# Side-chain changes in a minibinder against a Micromonospora CdiI immunity protein

The starting design is a 64-residue minibinder that rests two helices against its target, a CdiI immunity protein domain-containing protein from Micromonospora. All structures and binding outcomes described here come from computation, not from experiment.

Target sequence: MPFETLTYLAQWFHQDYDLLAPTPADLVRDFLATEEPQTVEELRRDLDQLAATDPTEEEVRALWLDHARSSYDPVQHGSSYLEWIRQIREIVAAGS

Starting design: SPSGFSRAEYIEYLREFLQILERILARLEAALAAGTESPGTVAARRETIERLRARIEEVIAELQ

Predicted structure:
Amino acid sequence: MPFETLTYLAQWFHQDYDLLAPTPADLVRDFLATEEPQTVEELRRDLDQLAATDPTEEEVRALWLDHARSSYDPVQHGSSYLEWIRQIREIVAAGS
Amino acid sequence: SPSGFSRAEYIEYLREFLQILERILARLEAALAAGTESPGTVAARRETIERLRARIEEVIAELQ
């Protein structure tokens, strides 16, 4: 399955995810601090592979919400799905 | 079952999330032991995670 680790990250965003961290970005940072280095590297590769496809907003929405069943909708929080992916990539890059 | 899950699928989804919570708890305990996280922060986060685990386990038990 393509994007398996990105899908796993999205599963951290359960309906009560905001009890785990103050912001979605902080939850991503918790993921990086919690998971093994190999998993973090797989996430980075998934994000790079996704970006290389030049995806639309709808393609990222479908991956993040429909396929991965995340409970965090960036659009309802003033962002976009493409902006959210870029933010995750920036967080991963900063943590390496 | 929410989000179109069968009962069995929803139980498995909840169990996968329990595994995530266990991994977070293990990291918090390691950080406490290493002195890289304050005891107050760890205690507060542990309490929240344990409460969420207990609720999820209760839901799973009711579905079985």

On the binder's first helix, Y13, F17, I20, L21 and I24 cover a patch formed by target Y8, Q11, W12, H14 and L20, while R23 and R27 form salt bridges with target E35 and D30, respectively. The second helix meets target D16, L19, L20 and D30. Each candidate carries one change and is compared with the parent sequence, the best design up to that point.

## T48->A

Predicted affinity decreases with T48->A. In the second helix, T48 lies against target L19, and with alanine the binder cannot be placed reliably. The smaller side chain may leave too little surface against that leucine.

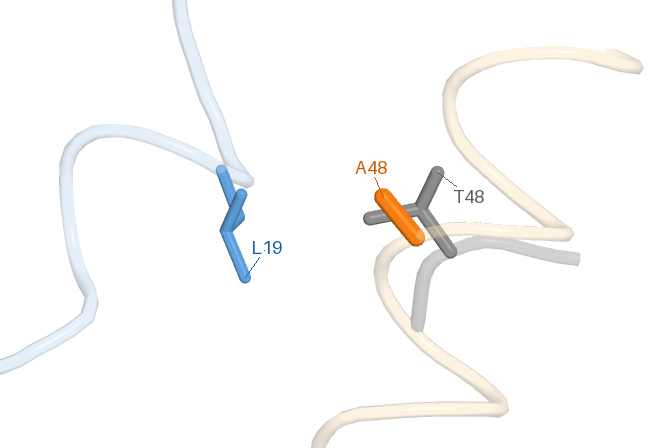
T48->A beside target L19, with the old side chain in gray, the new one in orange and the target in blue. Each close-up shows one of several predicted models, with close polar atoms joined by dashes; the text follows the consensus of the predictions, so the two can differ.

## F5->Y

F5->Y leaves predicted affinity about the same. Both rings pack against target R69 from the binder's N-terminal loop, so the added hydroxyl appears to offer little. The parent sequence keeps F5.

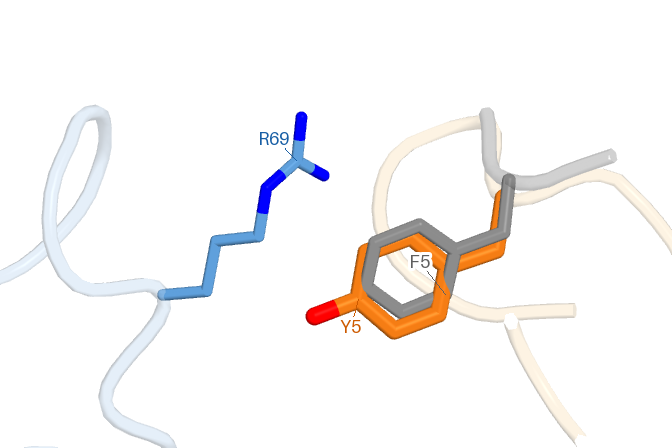
F5->Y next to target R69.

## L14->N

L14->N brings a large predicted gain. Leucine at this first-helix position only grazes target H14, whereas asparagine hydrogen-bonds to it. An amide probably suits the polar imidazole better than a hydrocarbon does. Elsewhere, binder Y13 gains a hydrogen bond to target S71, and binder L52 gains packing against target L19. This candidate becomes the parent sequence.

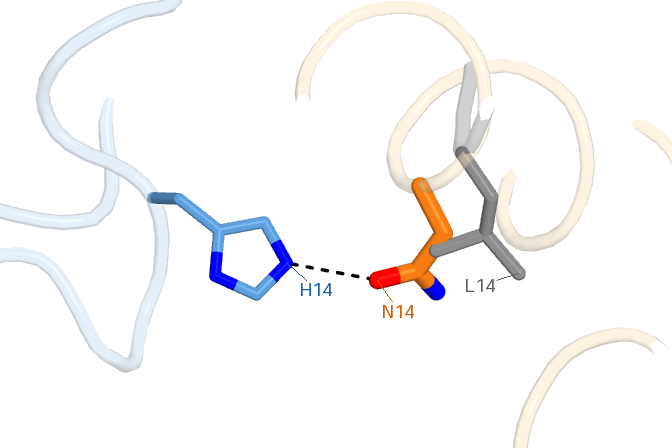
L14->N with target H14.

## F17->S

Predicted affinity decreases sharply with F17->S. From the middle of the first helix, F17 contacts target H14 and L20, and the serine candidate has no dependable bound arrangement. A small polar group presumably cannot fill the space the ring leaves.

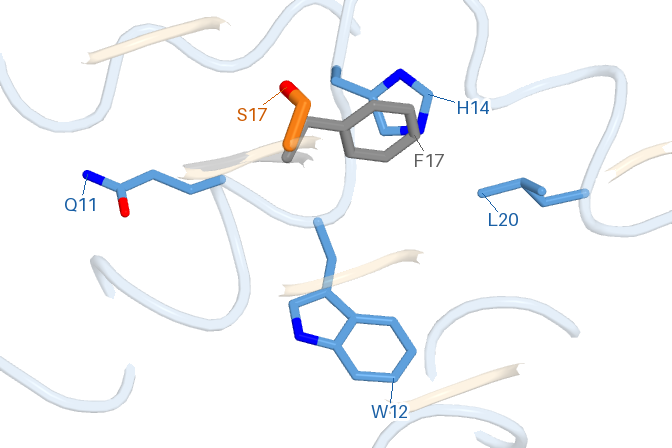
F17->S among target Q11, W12, H14 and L20.

## Y13->H

Y13->H makes no appreciable difference to predicted affinity. Tyrosine packs against target H14 and hydrogen-bonds to target S71 and the Q15 backbone, while histidine only brushes target H14 and R69. New packing, of binder F17 against target W12 and binder T48 against target L19, may compensate. Y13 is retained.

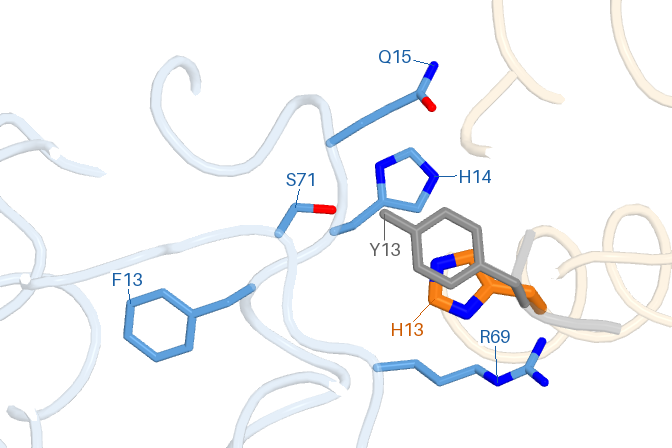
Y13->H near target F13, H14, Q15, R69 and S71.

## F17->A

A large predicted loss follows F17->A. The ring that meets target H14 and L20 is again removed, and the binder's placement becomes uncertain. Since alanine is nonpolar and favors helices, missing bulk is a likelier explanation for both F17 results than the polarity of serine.

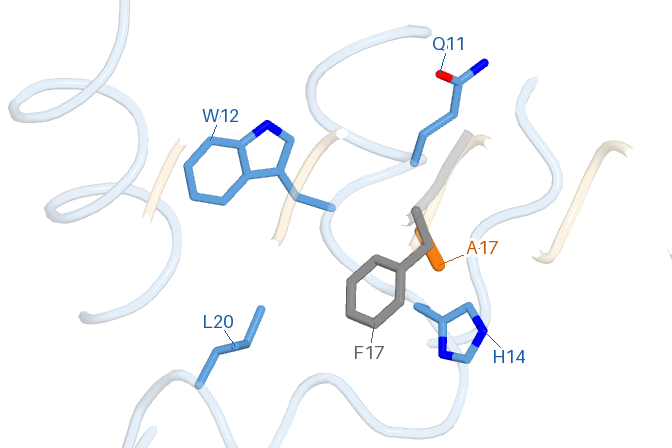
F17->A, laid onto the earlier design's pose, with target Q11, W12, H14 and L20.

## I20->M

Predicted affinity increases with I20->M. Isoleucine on the first helix touches target Y8, Q11 and W12, whereas methionine concentrates its packing on W12. Its flexible, sulfur-containing chain may fit the indole better than a branched one. On the second helix, R55 gains packing against target L19 as L52 loses its packing against target D16. M20 joins N14 in the parent sequence.

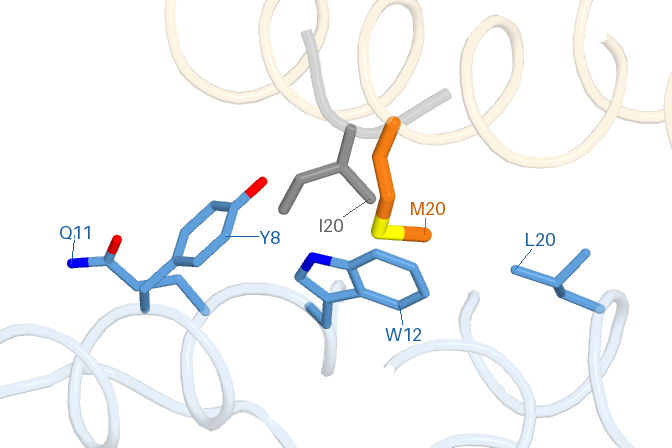
I20->M among target Y8, Q11, W12 and L20.

## S1->N

With S1->N, predicted affinity is essentially unchanged. Serine makes marginal contact with target Q15, and asparagine hydrogen-bonds to it through the binder's backbone. Such a bond at a probably mobile chain end may be worth little, and S1 stays.

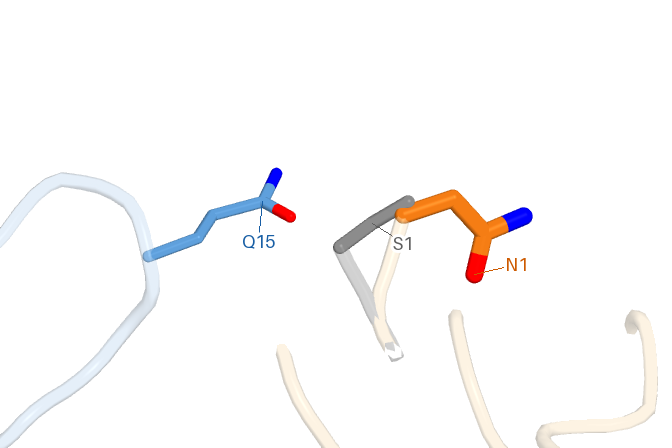
S1->N beside target Q15.

## S1->P

S1->P causes a large predicted loss. The light touch on target Q15 gives way to no lasting contact. Binder Y10 and I24 lose their packing against target Q15 and L20, respectively, and binder Y13 loses its hydrogen bond to target S71. Binder G4 and E9 now engage target R69, and binder L52 returns to target D16. Proline may shift the loop and the binder's seating at a cost these new contacts do not repay.

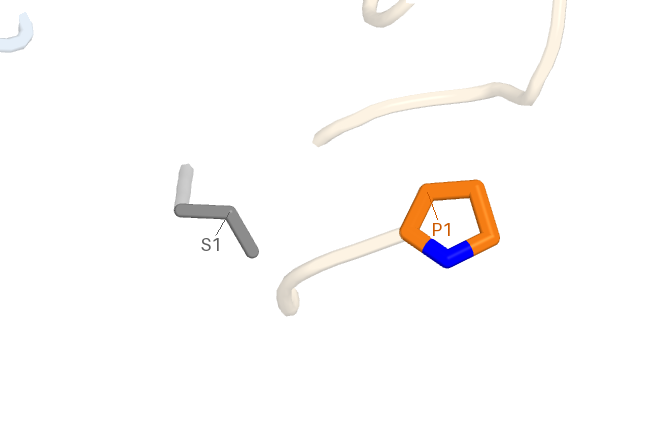
S1->P, with the old binder laid onto the new pose and no target residue near enough to draw.

## I24->L

Predicted affinity decreases steeply with I24->L. Isoleucine on the first helix sits against target W12 and L20, but leucine meets target D30 instead. Binder R55 also loses its packing against target L19, while binder L52 regains target D16. The isomers are equal in size, so the cost probably comes from branching that directs a nonpolar group away from hydrophobic partners and toward an acid.

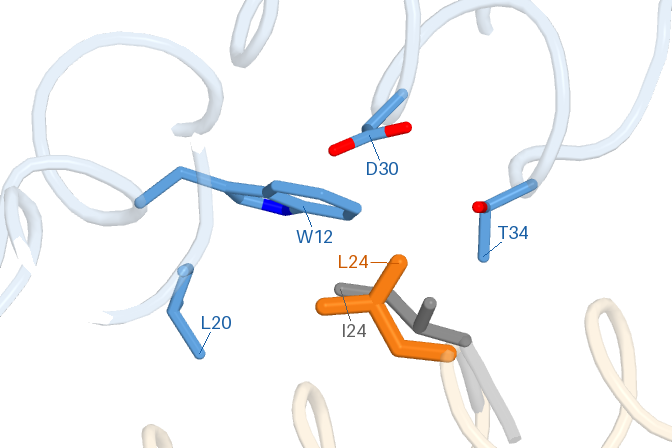
I24->L with target W12, L20, D30 and T34.

## I56->V

I56->V produces a large predicted loss. Isoleucine on the second helix only skims target H14 and D16, and valine has no persistent target contact. These faint contacts do not explain the size of the effect.

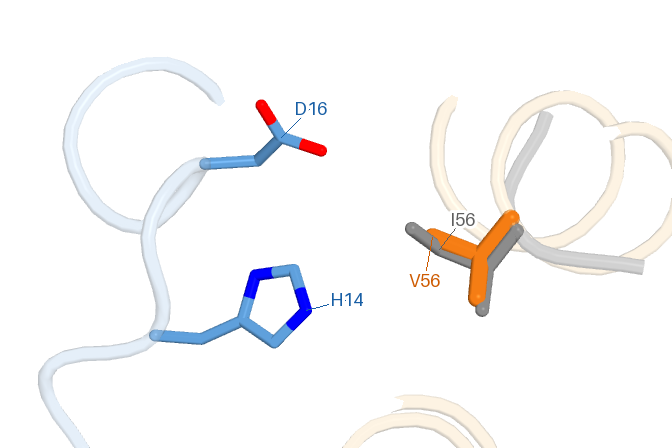
I56->V near target H14 and D16.

## R55->S

For R55->S, the predicted loss is large. Arginine reaches from the second helix to form a salt bridge with target D16 and pack against target L19. Serine does neither, probably because it lacks both charge and length. New packing of binder I49 against target L20 does not make up the difference.

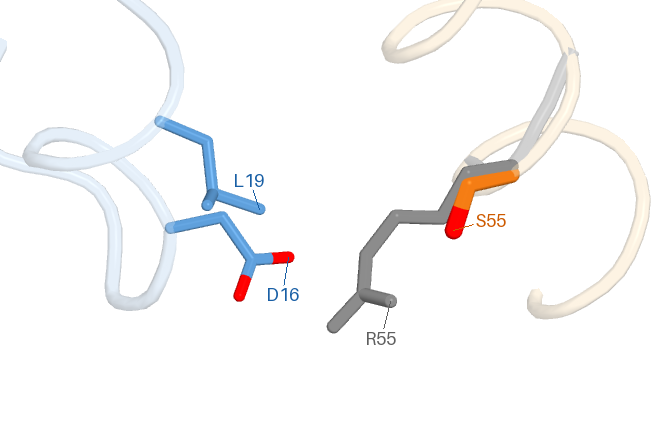
R55->S beside target D16 and L19.

## F5->L

F5->L decreases predicted affinity. Phenylalanine rests against target R69, which leucine hardly reaches. Together with the neutral result for tyrosine, this suggests that the arginine prefers an aromatic face, perhaps through a cation–π interaction.

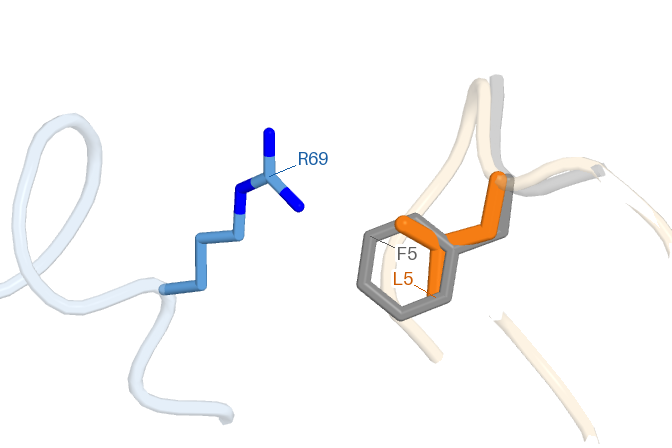
F5->L next to target R69.

## R27->V

R27->V results in a predicted loss. Arginine on the first helix forms a salt bridge with target D30, packs against target A33 and T34, and hydrogen-bonds to the latter. Valine keeps only the packing against T34, and the missing polar interactions are a likely cause.

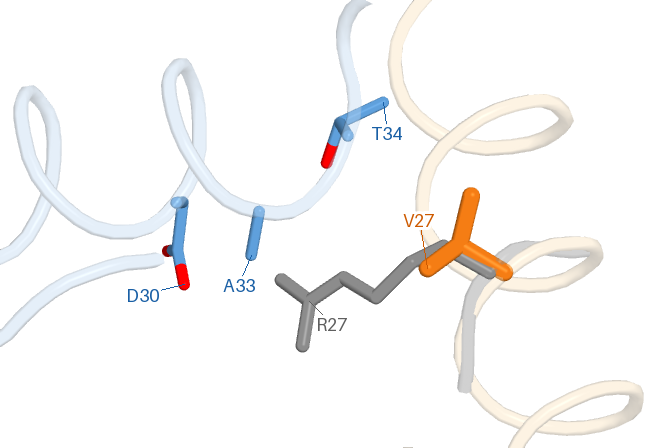
R27->V with target D30, A33 and T34.

## R45->A

Predicted affinity decreases greatly with R45->A. Arginine ties the second helix to the target through a salt bridge with D30 and a hydrogen bond to the L20 backbone. A methyl group can supply neither, and no reliable binding mode emerges, suggesting that R45 is an anchor.

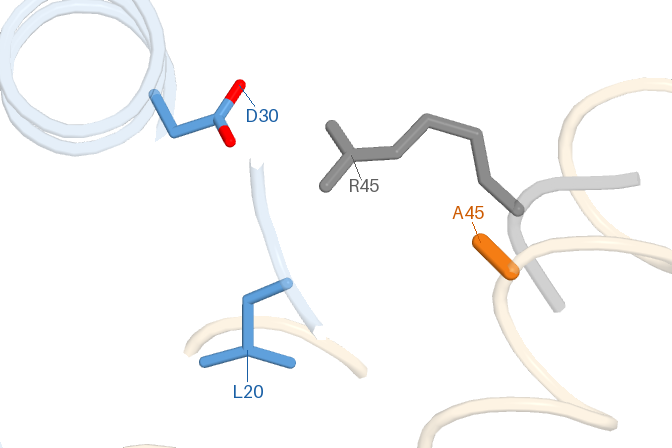
R45->A beside target L20 and D30.

## R27->Q

R27->Q gives a large predicted loss. Where arginine engages target D30, A33 and T34, glutamine leaves the binder without a well-defined position. A neutral polar group apparently cannot replace the charged one, although the contacts do not explain why glutamine fares worse than valine.

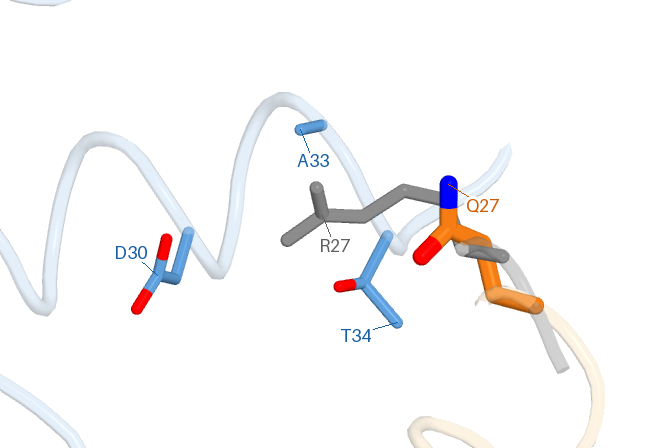
R27->Q near target D30, A33 and T34.

## R23->H

With R23->H, predicted affinity decreases sharply. Arginine on the first helix hydrogen-bonds to target Y8 and forms a salt bridge with target E35. The shorter, mostly neutral histidine makes only a hydrogen bond to E35. Binder M20 gains target Q11, and binder R27 gains target E36 and the T34 backbone. However, binder Y13 loses packing against target Q15, and binder L21 and I24 both lose target L20, so the cost may combine weaker polar pairing with a shifted helix.

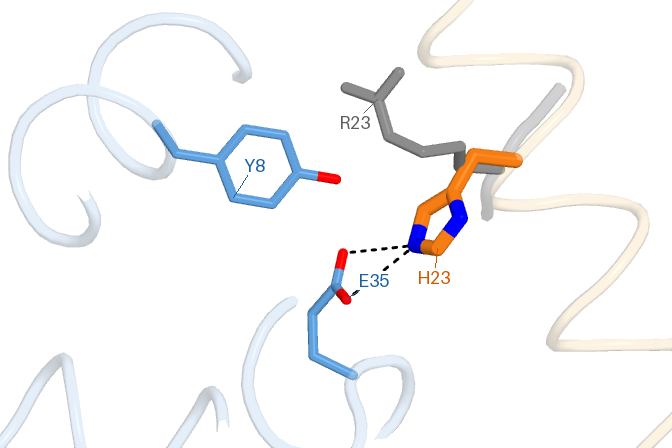
R23->H with target Y8 and E35, the old binder laid onto the new pose.

## R45->S

A large predicted loss accompanies R45->S. The arginine that links target D30 and the L20 backbone is gone, and the bound arrangement is again uncertain. A hydroxyl does not rescue the position, which suggests a need for arginine's reach, its charge or both.

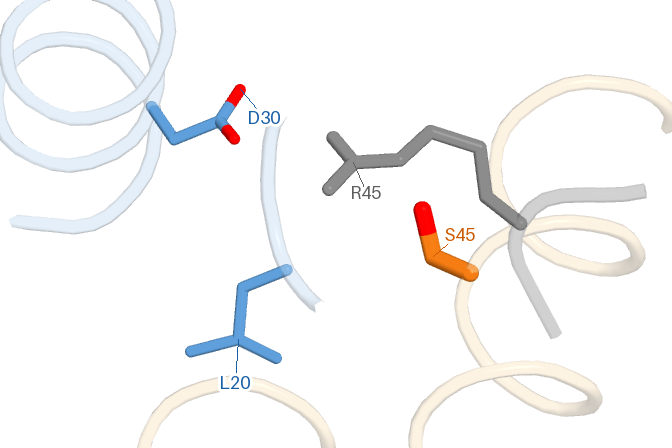
R45->S beside target L20 and D30.

## Final design: L14->N/I20->M

The best design overall carries L14->N/I20->M. It shows a large predicted gain over the starting design, and its interface is modelled with confidence.

Final sequence: SPSGFSRAEYIEYNREFLQMLERILARLEAALAAGTESPGTVAARRETIERLRARIEEVIAELQ

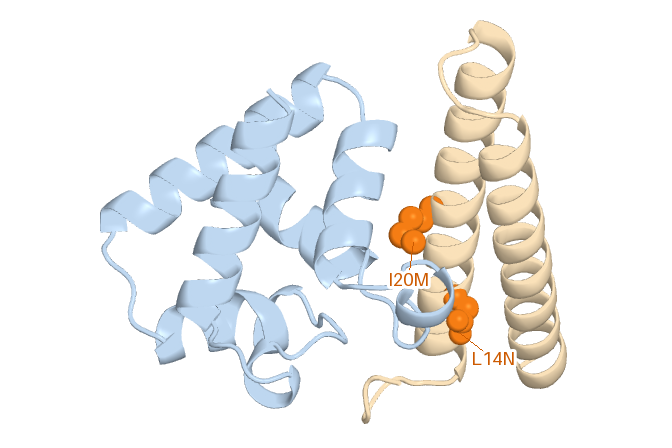
The whole final complex, with the target in pale blue, the binder in pale orange and the side chains from L14->N/I20->M as orange spheres.

## What the predictions favor

At the center of the interface, the predictions favor bulky, well-fitted nonpolar side chains on the binder: F17 against target H14, M20 against target W12, and I24 against target W12 and L20. Beside them, binder position 14 does better with an amide that can hydrogen-bond to target H14. Binder position 5 accepts phenylalanine or tyrosine against target R69, and position 13 accepts tyrosine or histidine.

Around this center, the target's acidic residues favor long, positively charged partners, with binder R23 serving E35, binder R27 and R45 serving D30, and binder R55 serving D16. The predictions argue against replacing these arginines with shorter neutral residues, shrinking F17, removing the ring at position 5 or starting the chain with proline. Even conservative aliphatic changes call for caution, since I24->L and I56->V each bring a large predicted loss.